# Reading a nanobody interface, replacement by replacement

Our starting design was a 114-residue nanobody, modelled with its CDRs and part of its framework against a loop-rich surface of the target. That target was the Next to BRCA1 central domain-containing protein from Caloramator quimbayensis, or possibly one domain of it.

Here is the target: MSKLSQYNALINSDINEIIMHPNEINKIKIKVRNTGTMTWIPQKEKSINISYHILDRNGKTILRDGERTGLPYAIRTGEEALIDMKLKSPDTEGSYKIEIDMVHEGVTWFEQKGSKTLIINLEVKK

And here is the starting binder: QVQLVESGGGLVQAEGSLRLSCLVSGDIESALYIGWYRQAPGKQREFVARINRDGSADYADSVRGRFTISKDNSKKTLYLQMGSLQPEDTAVYYCRLIYNNDYWGQGTQVTVSS

Co-folded model of the target and the binder:
Amino acid sequence: MSKLSQYNALINSDINEIIMHPNEINKIKIKVRNTGTMTWIPQKEKSINISYHILDRNGKTILRDGERTGLPYAIRTGEEALIDMKLKSPDTEGSYKIEIDMVHEGVTWFEQKGSKTLIINLEVKK
Amino acid sequence: QVQLVESGGGLVQAEGSLRLSCLVSGDIESALYIGWYRQAPGKQREFVARINRDGSADYADSVRGRFTISKDNSKKTLYLQMGSLQPEDTAVYYCRLIYNNDYWGQGTQVTVSS
Repeated sequence: MSKLSQYNALINSDINEIIMHPNEINKIKIKVRNTGTMTWIPQKEKSINISYHILDRNGKTILRDGERTGLPYAIRTGEEALIDMKLKSPDTEGSYKIEIDMVHEGVTWFEQKGSKTLIINLEVKK
Repeated sequence: QVQLVESGGGLVQAEGSLRLSCLVSGDIESALYIGWYRQAPGKQREFVARINRDGSADYADSVRGRFTISKDNSKKTLYLQMGSLQPEDTAVYYCRLIYNNDYWGQGTQVTVSS
């Protein structure tokens, strides 16, 4: 196989819908597996974090840079981690999508390299 | 269940144009977004452009102003109009569709000669 994916992840959750108040901060459990060739090392600079984009109901990005959550330890190819990902809801009520992805700070989001994302529905009420 | 079939690739001279098509077997209008990625020899796949359900579009910086993404819901077809092509645009171009699931086509080769 000549295709090598430096940036690739499998992102899963048991949660398919979240209900939050405006400007609320919550933590949701996300399982990630490193399916790329690069070891993810927790570090101060150019770290690999889990984060998200917030999309409206039409798929338009309304927030590109969600809260960052660091890795609990180094994650090698084929290894998994369960992460309590920090999520901050929008200040406006409505129906949203959360597109969860990994990010190499200052370099790229994994989805920009074709990595699959996890999409969860978010309802913001009150 | 959704199939994506790309077409329109080929060999073109630098500064030339091509139009890629992606035929979708399912409902394209209800997709969250649909777009194009490309993979050059020896490189990882990279984002090119996407069009959202409401028709708004996003582009990679490297193609902004040269490429135009569009869709025709009645023909279940996504298009990529590529202009001012350069050798660096040589790649296999893939169609990608997001519903609840992530779907990819098999790709179409674009080769830009100098």

Numbering runs sequentially along each chain and follows no antibody scheme. Every structure and every effect on binding was a computed judgment about a modelled interface, with nothing measured.

In the binder's CDR1, L32 rested against target G59 and K97, and Y33 hydrogen-bonded to target E99. CDR2 followed the target loop from R57 to T61, while CDR3 reached target S115 and K116. Framework residues Y37, F47 and W104 met the target stretch from E111 to G114, and framework Q44 lay against target S5, Y7 and K113. This design was our first reference, meaning the best design so far, from which each variant was made and against which it was judged.

## 1. R50A

The R50A variant was predicted to bind the target far less avidly than the reference. In CDR2, R50 had hydrogen-bonded to target T61 and the backbone of target G59. Alanine has no side chain capable of such bonds, which may explain why the binder could no longer be placed reliably.

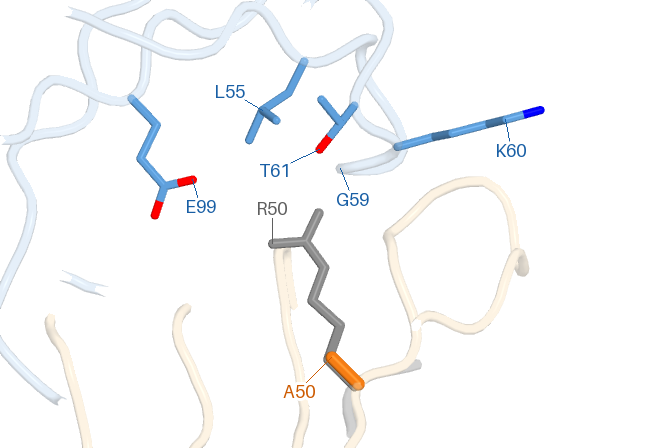
R50A laid onto the earlier pose, with the old side chain gray, the new one orange, and target residues including G59, T61 and E99 blue. In every panel, a dashed line is a polar contact in that particular model; the text counts only contacts that most of the models share.

## 2. R53G

With R53G, the binder's engagement was expected to be severely impaired. This CDR2 arginine had hydrogen-bonded to the backbone of target R57 and leaned on target N58, pairing with it backbone to backbone. Glycine gave no dependable complex, perhaps because it both removed the side chain and loosened the loop.

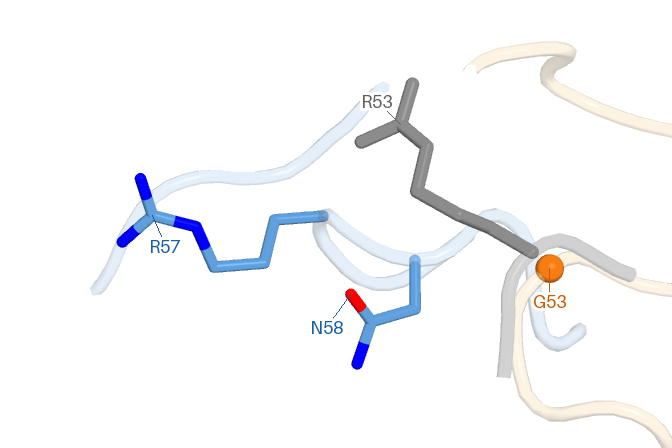
R53G beside target R57 and N58.

## 3. Y33Q

In predicted binding, the Y33Q variant was much worse. The CDR1 tyrosine had lain against target E99 and hydrogen-bonded to it; with glutamine, the binder's position became uncertain. Glutamine can also donate hydrogen bonds, so the ring's reach and rigidity probably mattered.

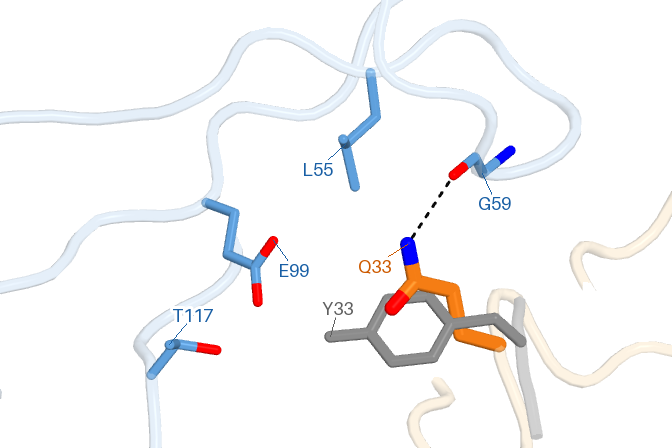
Y33Q with target L55, G59, E99 and T117.

## 4. N52G/S56D

The N52G/S56D variant was predicted to bind more avidly than the reference. Both replacements lay in CDR2. Binder N52 had rested on target G59, whereas glycine only grazed target N58. Binder S56 had hardly reached target K60, whereas aspartate settled against it, a plausible match of opposite charges.

Nearby, binder R50 exchanged its bond to the target G59 backbone for a salt bridge with target E99. Binder Q44 gained a hydrogen bond to target S5, and binder R96 to the target G114 backbone. We cannot divide the credit between the replacements, and both were carried into the new reference.

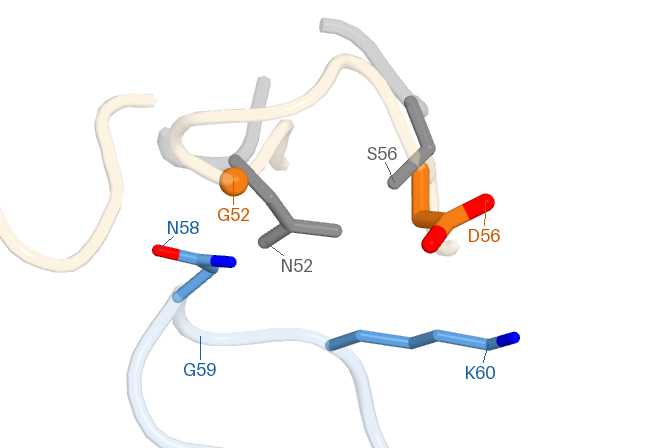
N52G/S56D beside target N58, G59 and K60.

## 5. Y33N/R50Y

When the binder took on Y33N/R50Y, its modelled engagement fell sharply. Binder Y33 and R50 had converged on target E99, through a hydrogen bond and a salt bridge respectively, and R50 had also bonded to target T61. No trustworthy arrangement remained. Shortening one side chain and removing the other's charge could each have contributed.

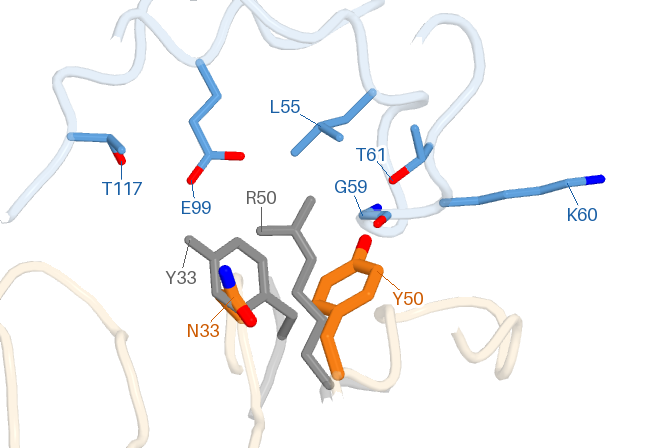
Y33N/R50Y laid onto the earlier pose, near target G59, T61 and E99.

## 6. R96S/D102Y

As for computed binding, the R96S/D102Y variant was greatly impaired. In CDR3, R96 had hydrogen-bonded to the backbone of target G114, while serine made no lasting contact. Tyrosine at binder position 102 stayed against target K116 and added a bond to the target T117 backbone. Binder Q44 also traded its bonds to target S5 and Q6 for packing and a backbone bond at target K113. Notice that gaining new contacts did not guarantee a better prediction.

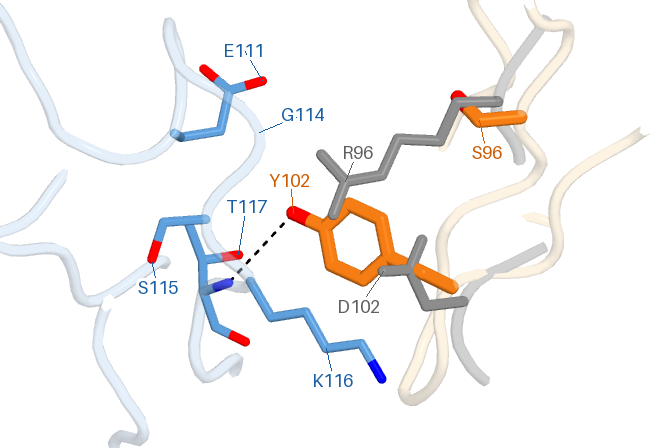
R96S/D102Y with target G114, S115, K116 and T117.

## 7. R50F

The R50F variant was expected to hold the target much less tightly than the reference. Phenylalanine could supply neither binder R50's salt bridge to target E99 nor its hydrogen bond to target T61, and the complex was left unresolved. Taken with alanine, this suggested that the position needed arginine's charge or hydrogen bonding, and that bulk was no substitute.

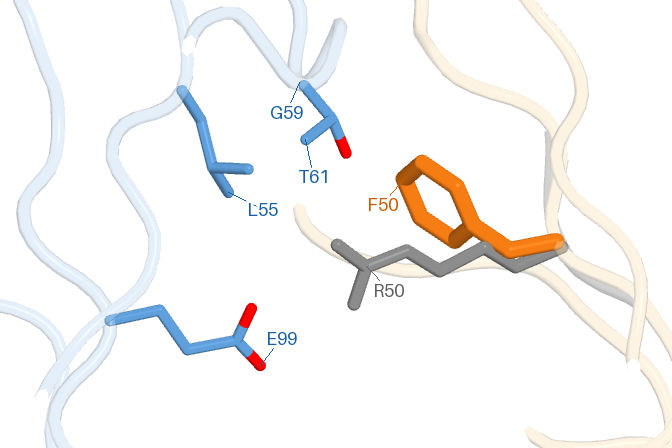
R50F laid onto the earlier pose, with target L55, G59, T61 and E99.

## 8. D54Y

With D54Y, engagement was predicted to suffer badly. This CDR2 aspartate had rested on target N58, close to the like charge of the target's D56. You might expect removing that repulsion to help, yet tyrosine yielded no convincing fit. The ring may have suited the loop poorly, but the contacts did not settle the cause.

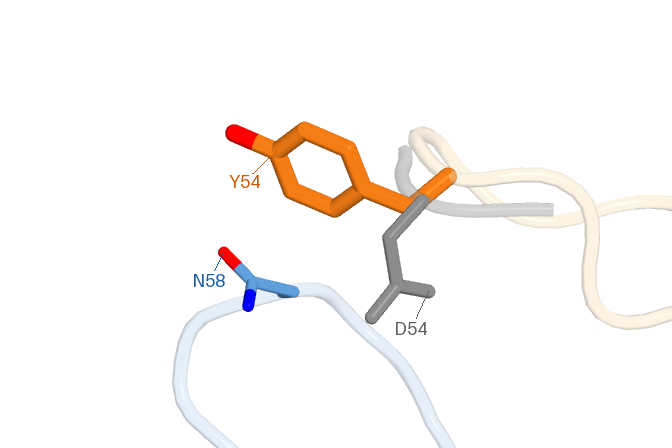
D54Y beside target N58.

## 9. R53Y

In modelled binding, the R53Y variant was far weaker. Binder R53 had lain on target N58 and bonded to the target backbone at R57 and N58; with tyrosine, no placement was secure. Since a large ring fared poorly just as glycine had, arginine's long, flexible, hydrogen-donating side chain seemed important.

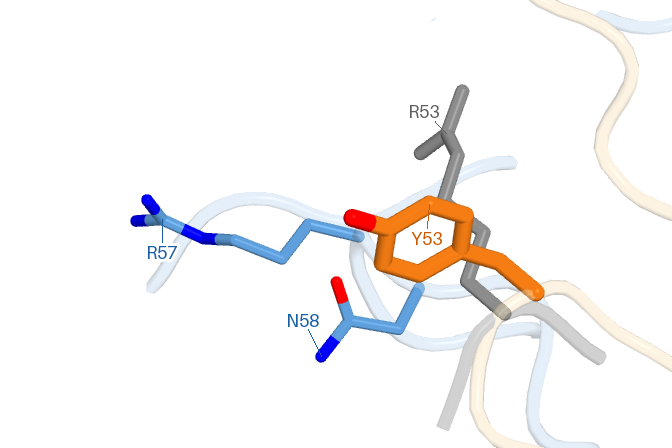
R53Y with target R57 and N58.

## 10. L32M

The L32M variant was predicted to bind far less avidly than the reference. In CDR1, L32 had nestled among target N58, G59, K97 and I119. Methionine is similarly hydrophobic but longer and unbranched, and even this modest change left the binding geometry in doubt. That pointed to a requirement for shape.

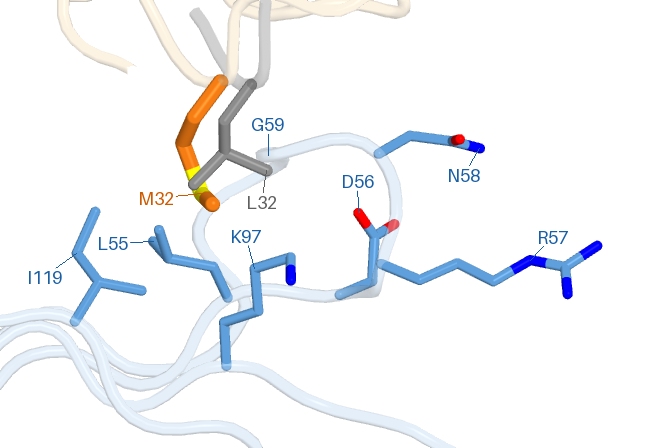
L32M among target N58, G59, K97 and I119.

## 11. D58H/D102E

Once the binder carried D58H/D102E, its expected engagement was impaired. In CDR2, D58 had hydrogen-bonded to target T61, whereas histidine found no consistent partner. In CDR3, glutamate lay against target K116 as aspartate had. The lost bond was the more obvious suspect, although neither replacement was tested alone.

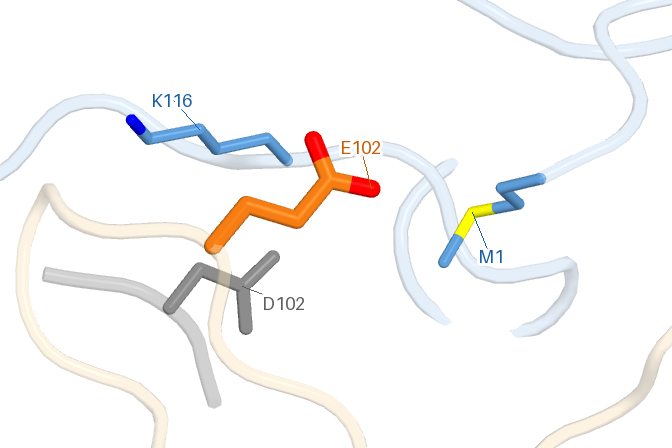
D102E with target M1 and K116.

## 12. L32Y

Binding-wise, the L32Y variant was computed to be much poorer. Binder L32's contacts with target N58, G59, K97 and I119 gave way to an ill-defined complex. A broad ring with a polar tip presumably could not reproduce leucine's fit.

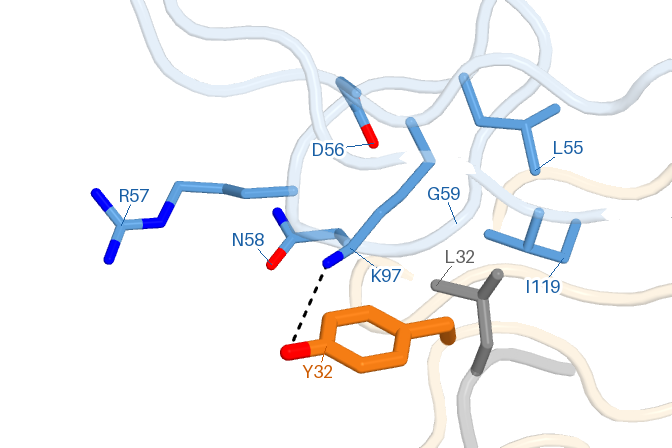
L32Y near target N58, G59, K97 and I119.

## 13. L32F

The L32F variant was expected to bind much more weakly than the reference. Phenylalanine established no reliable counterpart to leucine's packing between the target loop and target K97 and I119. Because it lacks tyrosine's hydroxyl, polarity alone could not explain the previous result, and shape again seemed likelier.

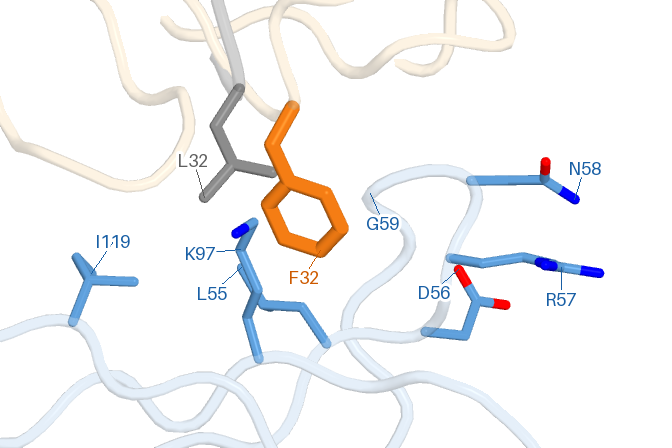
L32F alongside target N58, G59, K97 and I119.

## 14. Y33F/G52L

With Y33F/G52L, predicted engagement dropped steeply, and the binder had no settled position. Phenylalanine removed the hydroxyl through which binder Y33 could bond to target E99. Leucine added bulk where binder G52 had merely brushed target N58. Either the missing bond or crowding in CDR2 might have been responsible.

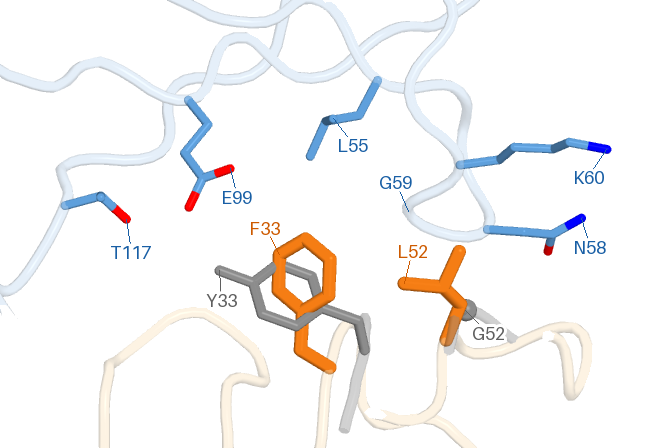
Y33F/G52L with target N58, G59, K60 and E99.

## 15. L32R/Y99D

In computed binding, the L32R/Y99D variant was severely impaired. Binder L32 had included target K97 among its packing partners, and Y99 in CDR3 had hydrogen-bonded to that same lysine. Arginine risked repelling it, while aspartate, though oppositely charged, may have been too short to reach it. No credible complex emerged, and the two effects could not be separated.

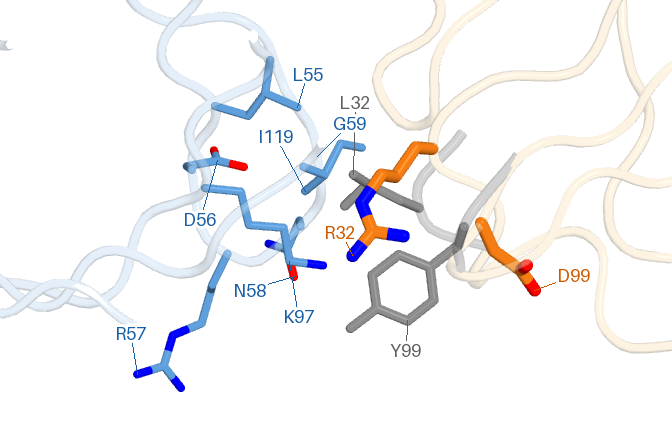
L32R/Y99D near target N58, G59, K97 and I119.

## 16. L32T

The L32T variant was predicted to grip the target far less firmly than the reference. Threonine is branched, but shorter and more polar than leucine, and it probably could not span the patch formed by target N58, G59, K97 and I119. As with the larger side chains, the binder's placement was uncertain.

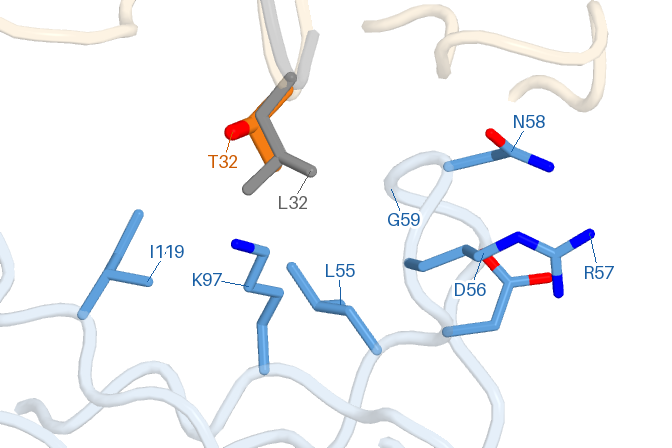
L32T laid onto the earlier pose, among target N58, G59, K97 and I119.

## 17. R96L

When the binder took on R96L, its engagement was expected to be greatly weakened. Leucine's side chain could not replace the CDR3 arginine's hydrogen bond to the target G114 backbone, and no dependable fit appeared. Here position 96 was changed alone, suggesting that arginine's charge or reach helped support this region.

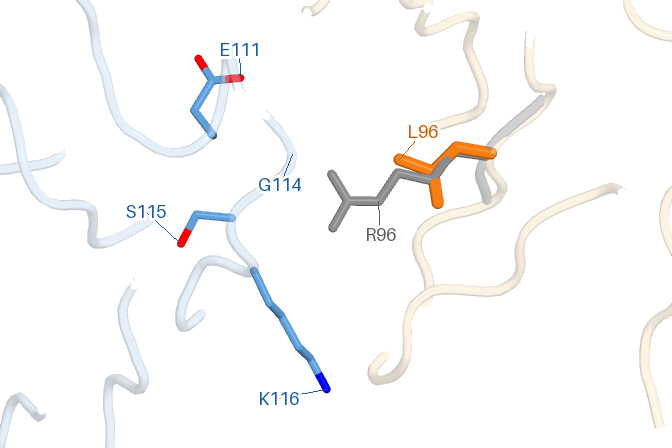
R96L laid onto the earlier pose, with target E111, G114, S115 and K116.

## 18. I98V

In predicted binding, the I98V variant was improved. In CDR3, I98 had made no persistent target contact, and the smaller valine only skimmed target I119. Binder Q44 gained packing against target K113 but lost its bond to target S5, and binder R96 lost its bond to the target G114 backbone.

These contacts did not clearly explain the gain, though a smaller side chain may have let CDR3 settle differently. They also suggested that R96 mattered for more than that particular bond. Valine was kept in the new reference.

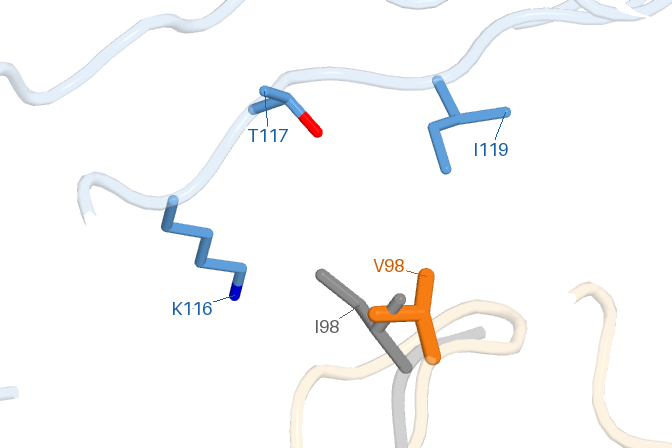
I98V with target K116, T117 and I119.

## What this target wants from a binder

The best design overall carried N52G/S56D/I98V. It was predicted to bind far better than the starting design, and its interface was modelled with confidence.

Here is its sequence: QVQLVESGGGLVQAEGSLRLSCLVSGDIESALYIGWYRQAPGKQREFVARIGRDGDADYADSVRGRFTISKDNSKKTLYLQMGSLQPEDTAVYYCRLVYNNDYWGQGTQVTVSS

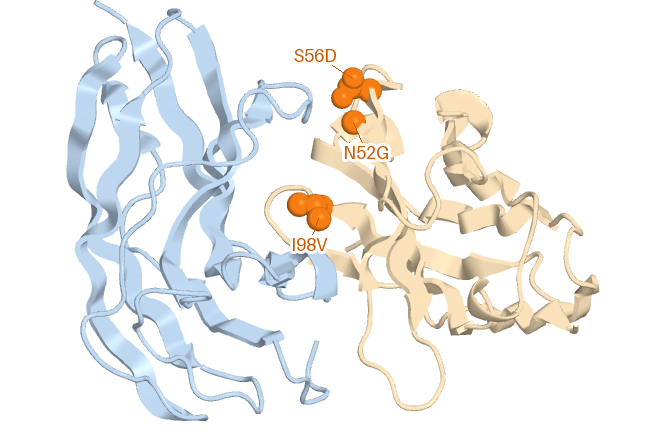
The whole final complex, with the target pale blue, the binder pale orange, and the side chains changed by N52G/S56D/I98V as orange spheres.

So what should we take away? The predictions favored leucine at binder position 32, fitted against target G59, K97 and I119. They favored tyrosine at 33 and arginine at 50 as partners for target E99, with that arginine also bonding to target T61. Along the target loop, they favored binder R53 against the backbone and D54 against target N58. Arginine was also preferred at binder position 96, although the final contacts did not reveal why.

The predicted gains came from modest changes around those positions: glycine at 52 together with an aspartate at 56 facing target K60, and valine at 98. The best design also kept binder D58 bonded to target T61 and binder D102 against target K116, though these were only ever changed in combinations. Framework Y37, F47 and W104 covered target E111, Q112 and G114, while framework Q44 met target S5 to Y7 and K113. Their preferences went untested.

The predictions argued against stripping out the binder's arginines at 50, 53 and 96, exchanging its Y33 for a smaller polar residue, or placing aromatic rings at 32, 50, 53 or 54. They also argued for caution with conservative replacements, since at binder position 32 even methionine could not stand in for leucine.